# Mutating an antibody Fv against an HTH marR-type domain-containing protein

The target was an HTH marR-type domain-containing protein from a Marinimicrobia bacterium.

Target sequence: MYITNMQYSEFLFQLFFNLKALYQKNLNIPNISFQQALTLAIIDESGLKMSRLSKMLGIDNSTTTRLIDGLEKKGLVRRRRDDFDSRSLKVFLTNDGEKIYTSIELQLEEISFEIEKQLNKKNREQIVEAGIALNWALSKKLYK

Starting Fv, numbered sequentially along each chain: VH: DVQLKQSGPGLVQPSQSLSITCTVSGFSFFFLNIHWVRQSPGKGLEWLGVIRSRSTTYYNAAFISRLTISKDNSKSQVFFKMNSLQANDTGIYYCGRKIYKRGIAYWGQGTSVTVSS VL: DIQMTQTTSSLSASLGDRVTISCRASQDISKNLNWYQQKPDGTVKLLIYYASFLQSGVPSRFSGSGSGTDYSLTISNLEQEDIATYFCQQSKLYPLTFGGGTKLEIK

Folding the sequences together gives this model.
């Protein structure tokens, strides 16, 4: 165990890579890439604007369009014009997309439980409290 | 903190409907897992059903013909409706949030329901 | 359906005692076993999940054990606030099912 004076940059970078590697290794949906699985997981039940999807994924609009094109060709999403702005599109899961979403949700729950089993009671409590504060700070930077 | 607050009438006439609203603070569409449980003198604790993310529901077979669970994400509310109540439906009705492999981690305060004859 | 049995419906013990409450499933539940505390005012809280994991905010004098069909909840160093009814519950298969409860009283 390293000394507790680790810099924030070191801490955040290590956490990101460990989480990414863990999800990449364990989130396994047939014929669906890791990025496609993440994309499906964030599409709201009431639909999601393409511009919002780009922002949530941290990528540009053209990359978002290619991701959605691929998912649409697989029959997992559909696009339709926003009722209030005909120049913008909303993305929805299809029935097949909903089935894949359910599998993603279960796999994410399994991964989280395997991590939880590695922690003692005190650490489980402290990590959630600290994680809430961290996520709040991250969200402010992402969506301001 | 996640809290579940229940509202609804406590006295119901026979063959009428029971409606309970469960308001969930910290309501999230992701990993939603809201269960309903009742406690009666004759049968103890009974699981009634669940609503998951994307409004997927599962019901106890004994109640499926008269039970509907639904939600409104914009109000952070889950709705429980049971039809055709009889005297043996008297009891305390709970909503609760279940976490994977953790059981029902957070419970509502309960709604005491009396079906008068 | 999986039946959950708590053969002891009522238990009386002294402050400071160690008590054990048993729960049996009608088939293997693979540690998908939870314990709840219900206070006299009707409030319910999770104590133990996955047979032996302690829920946040629950004192360490509570512990759970078991596997397969046989599970137990142990309360060491009994305190006045432990007056409650204790329920086990399986979450391996729907419908989720509960034991009949064990009411704990302090002498």
């Amino acid at each position: 165990m390293y000394i507790t004076n680790m810099q924030y940059s070191e801490f955040l970078f290590q956490l990101f890579f460990n989480l990414k590697a863990l999800y990449q290794k364990n989130l396994n949906i047939p014929n669906i890439s890791f990025q496609q699985a993440l994309t499906l997981a964030i599409i709201d039940e009431s639909g999601l604007k393409m511009s919002r999807l780009s922002k949530m994924l941290g990528i540009d609009n053209s990359t978002t369009t290619r991701l959605i094109d691929g998912l649409e060709k697989k029959g997992l999403v559909r696009r339709r014009r926003d009722d209030f702005d005909s120049r913008s599109l909303k993305v929805f899961l299809t029935n097949d997309g909903e089935k894949i979403y359910t599998s993603i949700e279960l796999q994410l729950e399994e991964i989280s439980f395997e991590i939880e089993k590695q922690l003692n009671k005190k650490n489980r409590e402290q990590i959630v409290e600290a994680g809430i504060a961290l996520n709040w700070a991250l969200s402010k930077k992402l969506y301001k | 903190d996640v809290q579940l607050k229940q509202s609804g009438p406590g006295l119901v006439q026979p063959s009428q409907s029971l409606s309970i609203t469960c308001t969930v603070s910290g309501f999230s569409f992701f990993f939603l897992n809201i269960h309903w449980v009742r406690q009666s003198p004759g049968k103890g604790l009974e699981w009634l059903g669940v609503i998951r993310s994307r409004s997927t529901t599962y019901y106890n077979a004994a109640f499926i013909s008269r039970l509907t669970i639904s939600k409104d994400n914009s109000k952070s509310q889950v709705f429980f409706k049971m039809n055709s109540l009889q005297a043996n439906d008297t009891g305390i009705y709970y909503c609760g949030r279940k976490i994977y492999k953790r059981g029902i981690a957070y419970w509502g305060q309960g709604t005491s329901v009396t079906v008068s004859s | 359906d999986i039946q959950m049995t708590q053969t002891t419906s009522s238990l009386s013990a002294s402050l400071g005692d160690r008590v054990t409450i048993s729960c049996r499933a009608s088939q293997d539940i693979s540690k998908n076993l939870n314990w709840y505390q219900q206070k006299p005012d009707g409030t319910v809280k999770l104590l133990i999940y996955y047979a032996s994991f302690l829920q946040s905010g629950v004192p360490s004098r509570f512990s759970g054990s078991g596997s397969g069909t046989d599970y137990s909840l142990t309360i060491s160093n009994l305190e006045q606030e432990d007056i409650a009814t204790y329920f086990c519950q399986q979450s391996k298969l729907y419908p989720l099912t509960f034991g009949g409860g064990t009411k704990l009283e302090i002498k």

All structures and effects on binding described here were predicted by computation, not measured.

## 1. Heavy-chain Y100 and light-chain S56

The first variant combined Y to F at heavy-chain position 100 (CDR-H3) with S to T at light-chain position 56 (CDR-L2). Y100 had rested against target L106, E109, E110 and F113 and hydrogen-bonded to E110, while S56 had hydrogen-bonded to target E125.

The modelled interaction got weaker, so the starting design remained the current lead. F100 lost L106 and the bond to E110. T56 touched E125 without bonding to it, and neighbouring light-chain G57 lost its backbone bond to that glutamate. The missing hydrogen bonds probably mattered, although the cost could not be divided between the mutations.

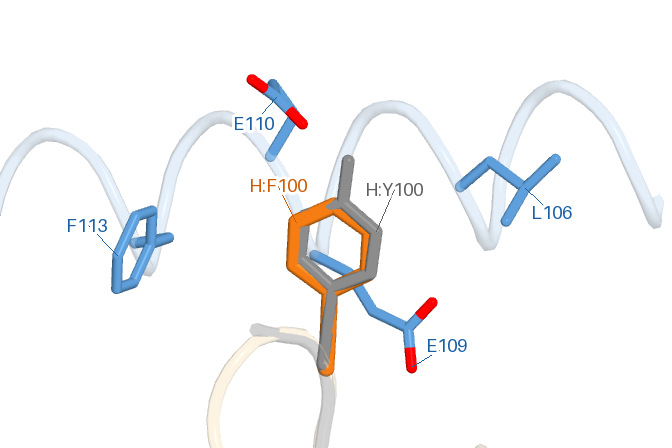
Heavy-chain Y to F at position 100 beside target L106, E109, E110 and F113, with the old side chain gray, the new one orange and target residues blue. Only one of the repeated predictions is pictured each time, with dashes for its possible hydrogen bonds; the description keeps to bonds found in a majority of the models.

## 2. Heavy-chain N33

The next mutation was N to Q at heavy-chain position 33, a CDR-H1 site with no stable contact to the target.

Predicted binding improved, and this variant became the current lead. Q33 only grazed target E109. Its extra methylene may have brought the amide within reach of the acidic surface, but so faint a contact did not fully explain the gain.

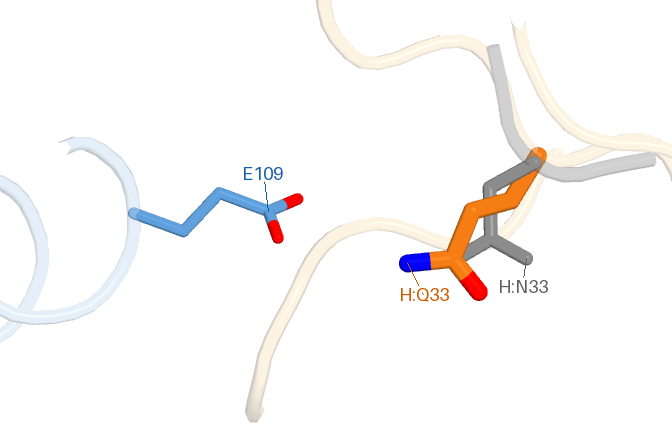
Heavy-chain N to Q at position 33, with target E109.

## 3. Heavy-chain R52

In CDR-H2, R52 formed a salt bridge with target E105. It was changed from R to I at heavy-chain position 52.

This was predicted to impair binding severely and was discarded. I52 made no lasting contact. A short, branched hydrocarbon could supply neither arginine's reach nor its charge, which probably left the glutamate poorly compensated.

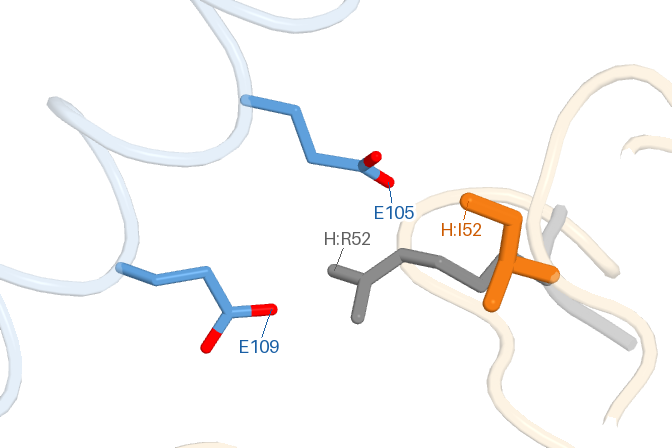
Heavy-chain R to I at position 52, with target E105 and E109.

## 4. Heavy-chain Y100 and light-chain F53

Y to T at heavy-chain position 100 was paired with F to D at light-chain position 53. In the current lead, Y100 lay along target L106, E109, E110 and F113, and F53, in CDR-L2, leaned on target K117.

Predicted binding was greatly reduced, and neither mutation was kept. T100 reached only E109, to which it hydrogen-bonded. D53 traded K117 for a salt bridge with target K121, and heavy-chain K101 gained one with target E110. The new polar contacts apparently could not replace the surface covered by the aromatic rings.

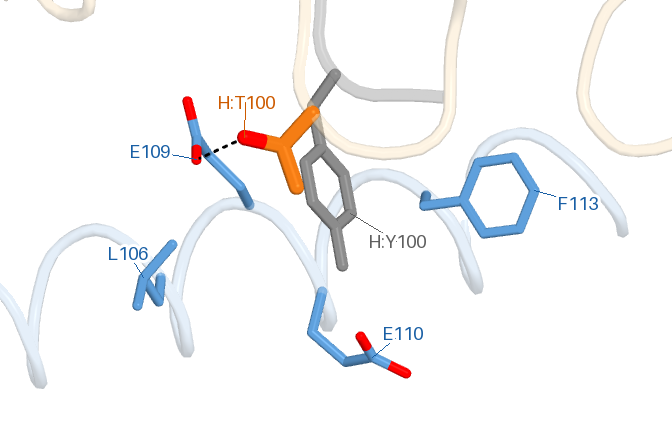
Heavy-chain Y to T at position 100, with target L106, E109, E110 and F113.

## 5. Heavy-chain R52

R to Y at heavy-chain position 52 put an aromatic residue in place of the arginine that paired with target E105.

The modelled interaction became weaker, and R52 stayed. Y52 found no steady partner despite its size and hydroxyl group. Together with the isoleucine result, this suggested that the site needed positive charge more than bulk.

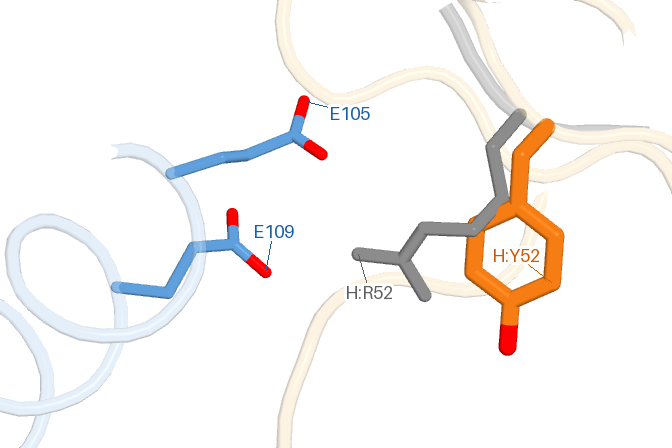
Heavy-chain R to Y at position 52, with target E105 and E109.

## 6. Heavy-chain R52 and S53

This variant carried R to S at heavy-chain position 52 and S to N at heavy-chain position 53. Both original residues engaged target E105, through a salt bridge and a hydrogen bond respectively.

The pair was predicted to be harmful and was dropped. S52 made no stable contact, while N53 bonded to target Y101 instead. Abandoning E105 was the likely cost, although the contacts did not explain why this variant suffered less than the one with I52.

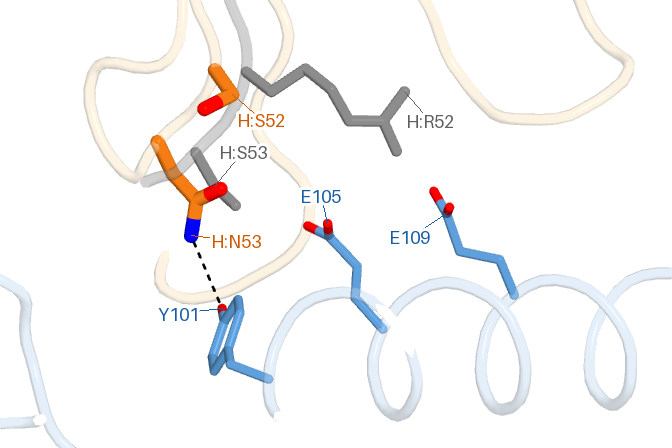
Heavy-chain R to S at position 52 and S to N at position 53, with target Y101, E105 and E109.

## 7. Heavy-chain F30 and light-chain Y50

F to D at heavy-chain position 30 (CDR-H1) accompanied Y to H at light-chain position 50 (CDR-L2). F30 had brushed target A41 and Y101, and Y50 had sat against target F113.

The modelled interaction got much weaker, leaving the current lead in place. H50 still met F113, but D30 had no consistent contact, and heavy-chain F31 lost touch with target E109. An aspartate near this acidic face may have displaced the loop, though the smaller ring against F113 could also have contributed.

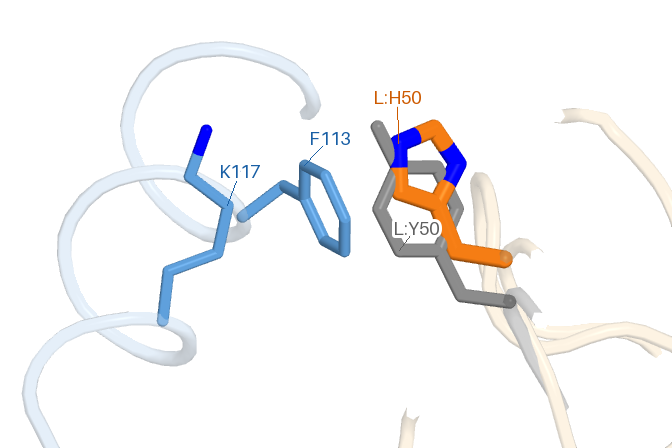
Light-chain Y to H at position 50, with target F113 and K117.

## 8. Heavy-chain F31

F31, in CDR-H1, lay across target E105, L108 and E109 on one helix. The mutation was F to Y at heavy-chain position 31.

Predicted binding was reduced, so phenylalanine was retained. Y31 touched the same residues and made a backbone hydrogen bond to E105, while heavy-chain R102 came close to the like-charged target R124. That repulsion, or an added hydroxyl with no partner, might have been responsible, but the contacts offered no clear answer.

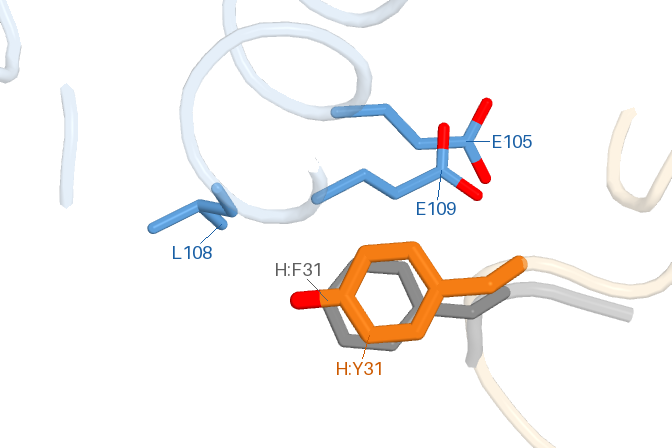
Heavy-chain F to Y at position 31, with target E105, L108 and E109.

## 9. Heavy-chain R54 and light-chain Y50

Here R to Y at heavy-chain position 54 was combined with Y to I at light-chain position 50. R54, in CDR-H2, had hydrogen-bonded to the backbone of target I43, touched E45 and Y101, and formed a salt bridge with E98. Y50 had contacted target F113.

The combination was predicted to be very harmful and was set aside. The Fv could not be placed reliably on the target, so there were no new contacts to interpret. A poorly fitting ring at 54, the missing ring at 50, or both could have been the cause.

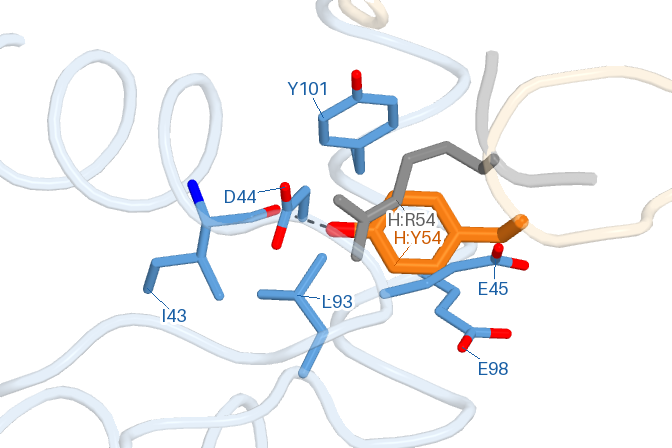
Heavy-chain R to Y at position 54, with target I43, D44, E45, L93, E98 and Y101.

## 10. Heavy-chain Y100 and light-chain L54

The mutations were Y to A at heavy-chain position 100 and L to F at light-chain position 54. Y100 had spanned the target helix from L106 to F113, and L54, in CDR-L2, had touched target K121.

Predicted binding fell, and the current lead was unchanged. A100 retained only E109, while F54 stayed on K121. Elsewhere, heavy-chain F30 met target A41, heavy-chain K101 paired with target E110 and light-chain Y50 reached target K117, but light-chain Y49 lost its hydrogen bond to target R124. These adjustments probably failed to make up for the tyrosine's broad coverage.

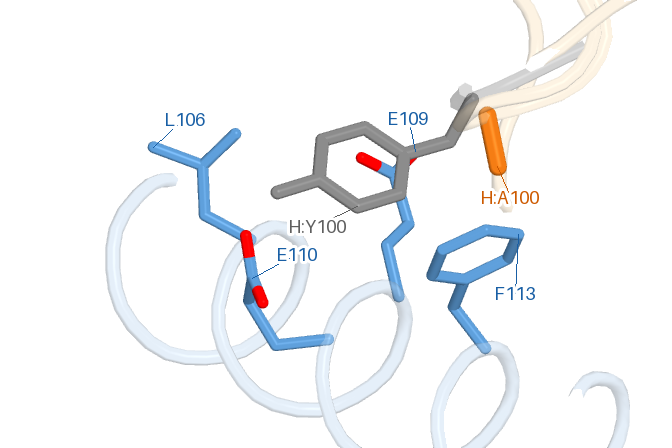
Heavy-chain Y to A at position 100, with target L106, E109, E110 and F113.

## 11. Heavy-chain F29

F to R at heavy-chain position 29 altered a CDR-H1 residue that had no persistent target contact.

The modelled interaction got stronger, and R29 joined Q33 in the current lead. The arginine formed a salt bridge with D44 in a target loop. A long, positive side chain seemed to recruit an acidic partner without sacrificing an existing contact.

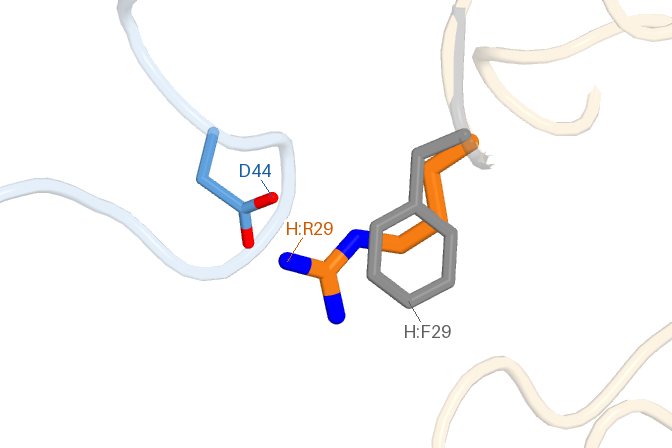
Heavy-chain F to R at position 29, with target D44.

## 12. Heavy-chain K101

K101, in CDR-H3, rested on target F113. This variant changed K to F at heavy-chain position 101.

The mutation was predicted to impair binding and was not carried forward. F101 also contacted F113, and neighbouring heavy-chain R102 approached target R124, a potentially repulsive pairing. The ring gained no new partner, and it removed a positive charge that had probably suited this glutamate-rich helix.

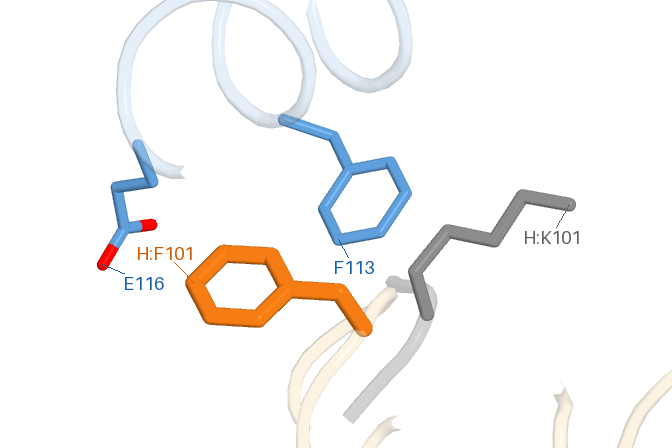
Heavy-chain K to F at position 101, with target F113 and E116.

## 13. Heavy-chain R54 and light-chain L54

R to I at heavy-chain position 54 was made together with L to E at light-chain position 54. The arginine had bonded to the backbone of target I43, paired with E98 and touched E45, L93 and Y101. The leucine had lain against target K121.

The pair was predicted to be helpful, and both mutations entered the current lead. I54 gave up the polar bonds but nestled against L93, E98 and Y101. Nearby, heavy-chain F30, S53 and S55 gained close contacts with target I42, Y101 and E45, respectively. E54 kept its contact with K121 and added a salt bridge. A snugger fit around CDR-H2 and better charge matching at CDR-L2 were both plausible causes, as neither mutation was tested alone.

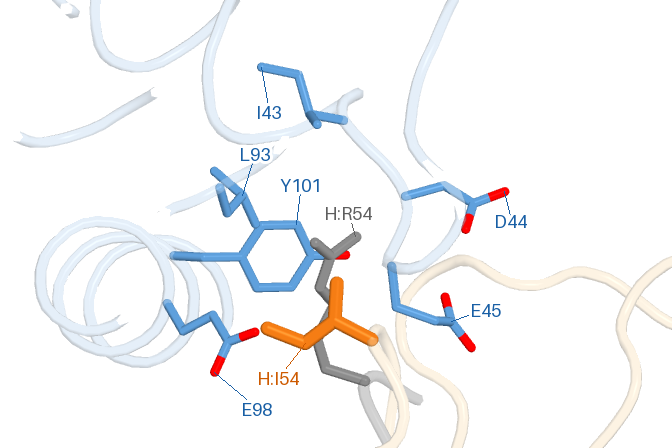
Heavy-chain R to I at position 54, with target I43, D44, E45, L93, E98 and Y101.

## 14. Heavy-chain L32

L to P at heavy-chain position 32 replaced a CDR-H1 residue that only skimmed target E105.

Predicted binding dropped sharply, and leucine was kept. P32 had no steady contact, heavy-chain R29 lost its hold on the target I42 backbone and D44, and heavy-chain F31 lost target E109. Heavy-chain S55 did gain a backbone bond to target E45. Proline restricts backbone geometry and lacks an amide hydrogen, so it probably distorted the loop that presented its neighbours.

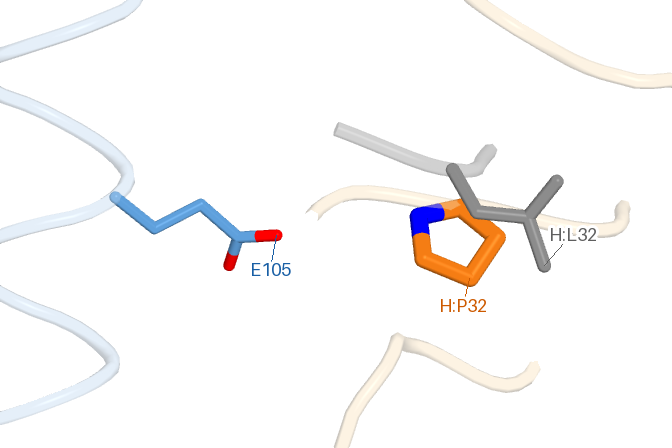
Heavy-chain L to P at position 32, with target E105.

## 15. Heavy-chain F30 and light-chain Y50

F to W at heavy-chain position 30 came with Y to R at light-chain position 50. F30 had been in contact with target I42, and Y50 with target F113.

The modelled interaction became far weaker, and the variant was discarded. W30 touched target I42 and M56 and hydrogen-bonded to the A41 backbone, while R50 remained on F113. However, heavy-chain I54 lost target L93, and heavy-chain Y100 lost F113. Either replacement may have pushed neighbouring loops out of position, outweighing the local gains.

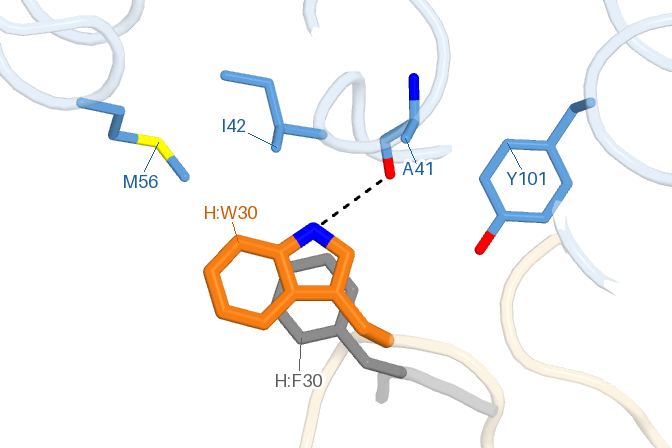
Heavy-chain F to W at position 30, with target A41, I42, M56 and Y101.

## The final design

The best design was variant 13, whose predicted binding was far stronger than that of the starting Fv and whose interface was modelled with confidence. It carried heavy-chain F to R at position 29, N to Q at position 33 and R to I at position 54, plus light-chain L to E at position 54.

Final sequence: VH: DVQLKQSGPGLVQPSQSLSITCTVSGFSRFFLQIHWVRQSPGKGLEWLGVIRSISTTYYNAAFISRLTISKDNSKSQVFFKMNSLQANDTGIYYCGRKIYKRGIAYWGQGTSVTVSS VL: DIQMTQTTSSLSASLGDRVTISCRASQDISKNLNWYQQKPDGTVKLLIYYASFEQSGVPSRFSGSGSGTDYSLTISNLEQEDIATYFCQQSKLYPLTFGGGTKLEIK

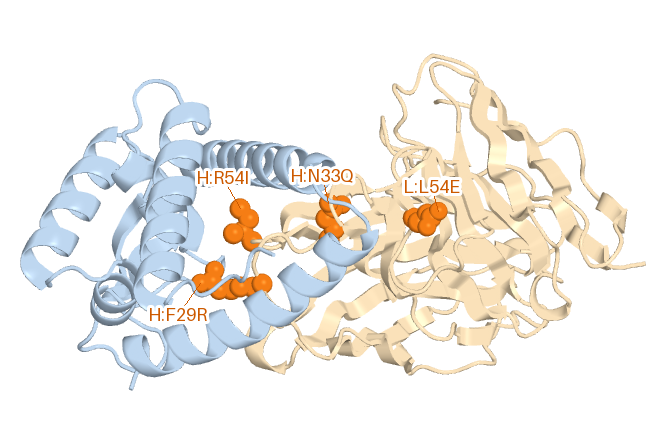
The final complex, with the target pale blue, the binder pale orange and side chains that differ from the start shown as orange spheres.

## What the target wanted from a binder

The predictions favored positive residues facing the target's acidic surface. Heavy-chain R52 had the clearest support and finally bridged both target E105 and E109, with heavy-chain S53 also bonding to E105. Heavy-chain R29 was favored beside target D44, although in the final model it touched that residue and bonded to the I42 backbone instead of forming a salt bridge. Lysine was preferred at heavy-chain position 101, and glutamine at 33.

Aromatic residues carried much of the remaining interface: heavy-chain F30 on target I42, heavy-chain F31 and Y100 along the target helix from E105 to F113, and light-chain Y50 and F53 on target F113 and K117. Of these, only F31 was varied alone. Heavy-chain I54, against target L93 and Y101, and light-chain E54, opposite target K121, were favored as a pair. Light-chain Y49 and S56 supplied hydrogen bonds to target E116, R124 and E125.

The predictions argued against neutralizing heavy-chain position 52, placing proline at heavy-chain position 32, or exchanging the established aromatic residues, even for close relatives. New contacts tended to accompany stronger predicted binding only when the surrounding loops kept their own.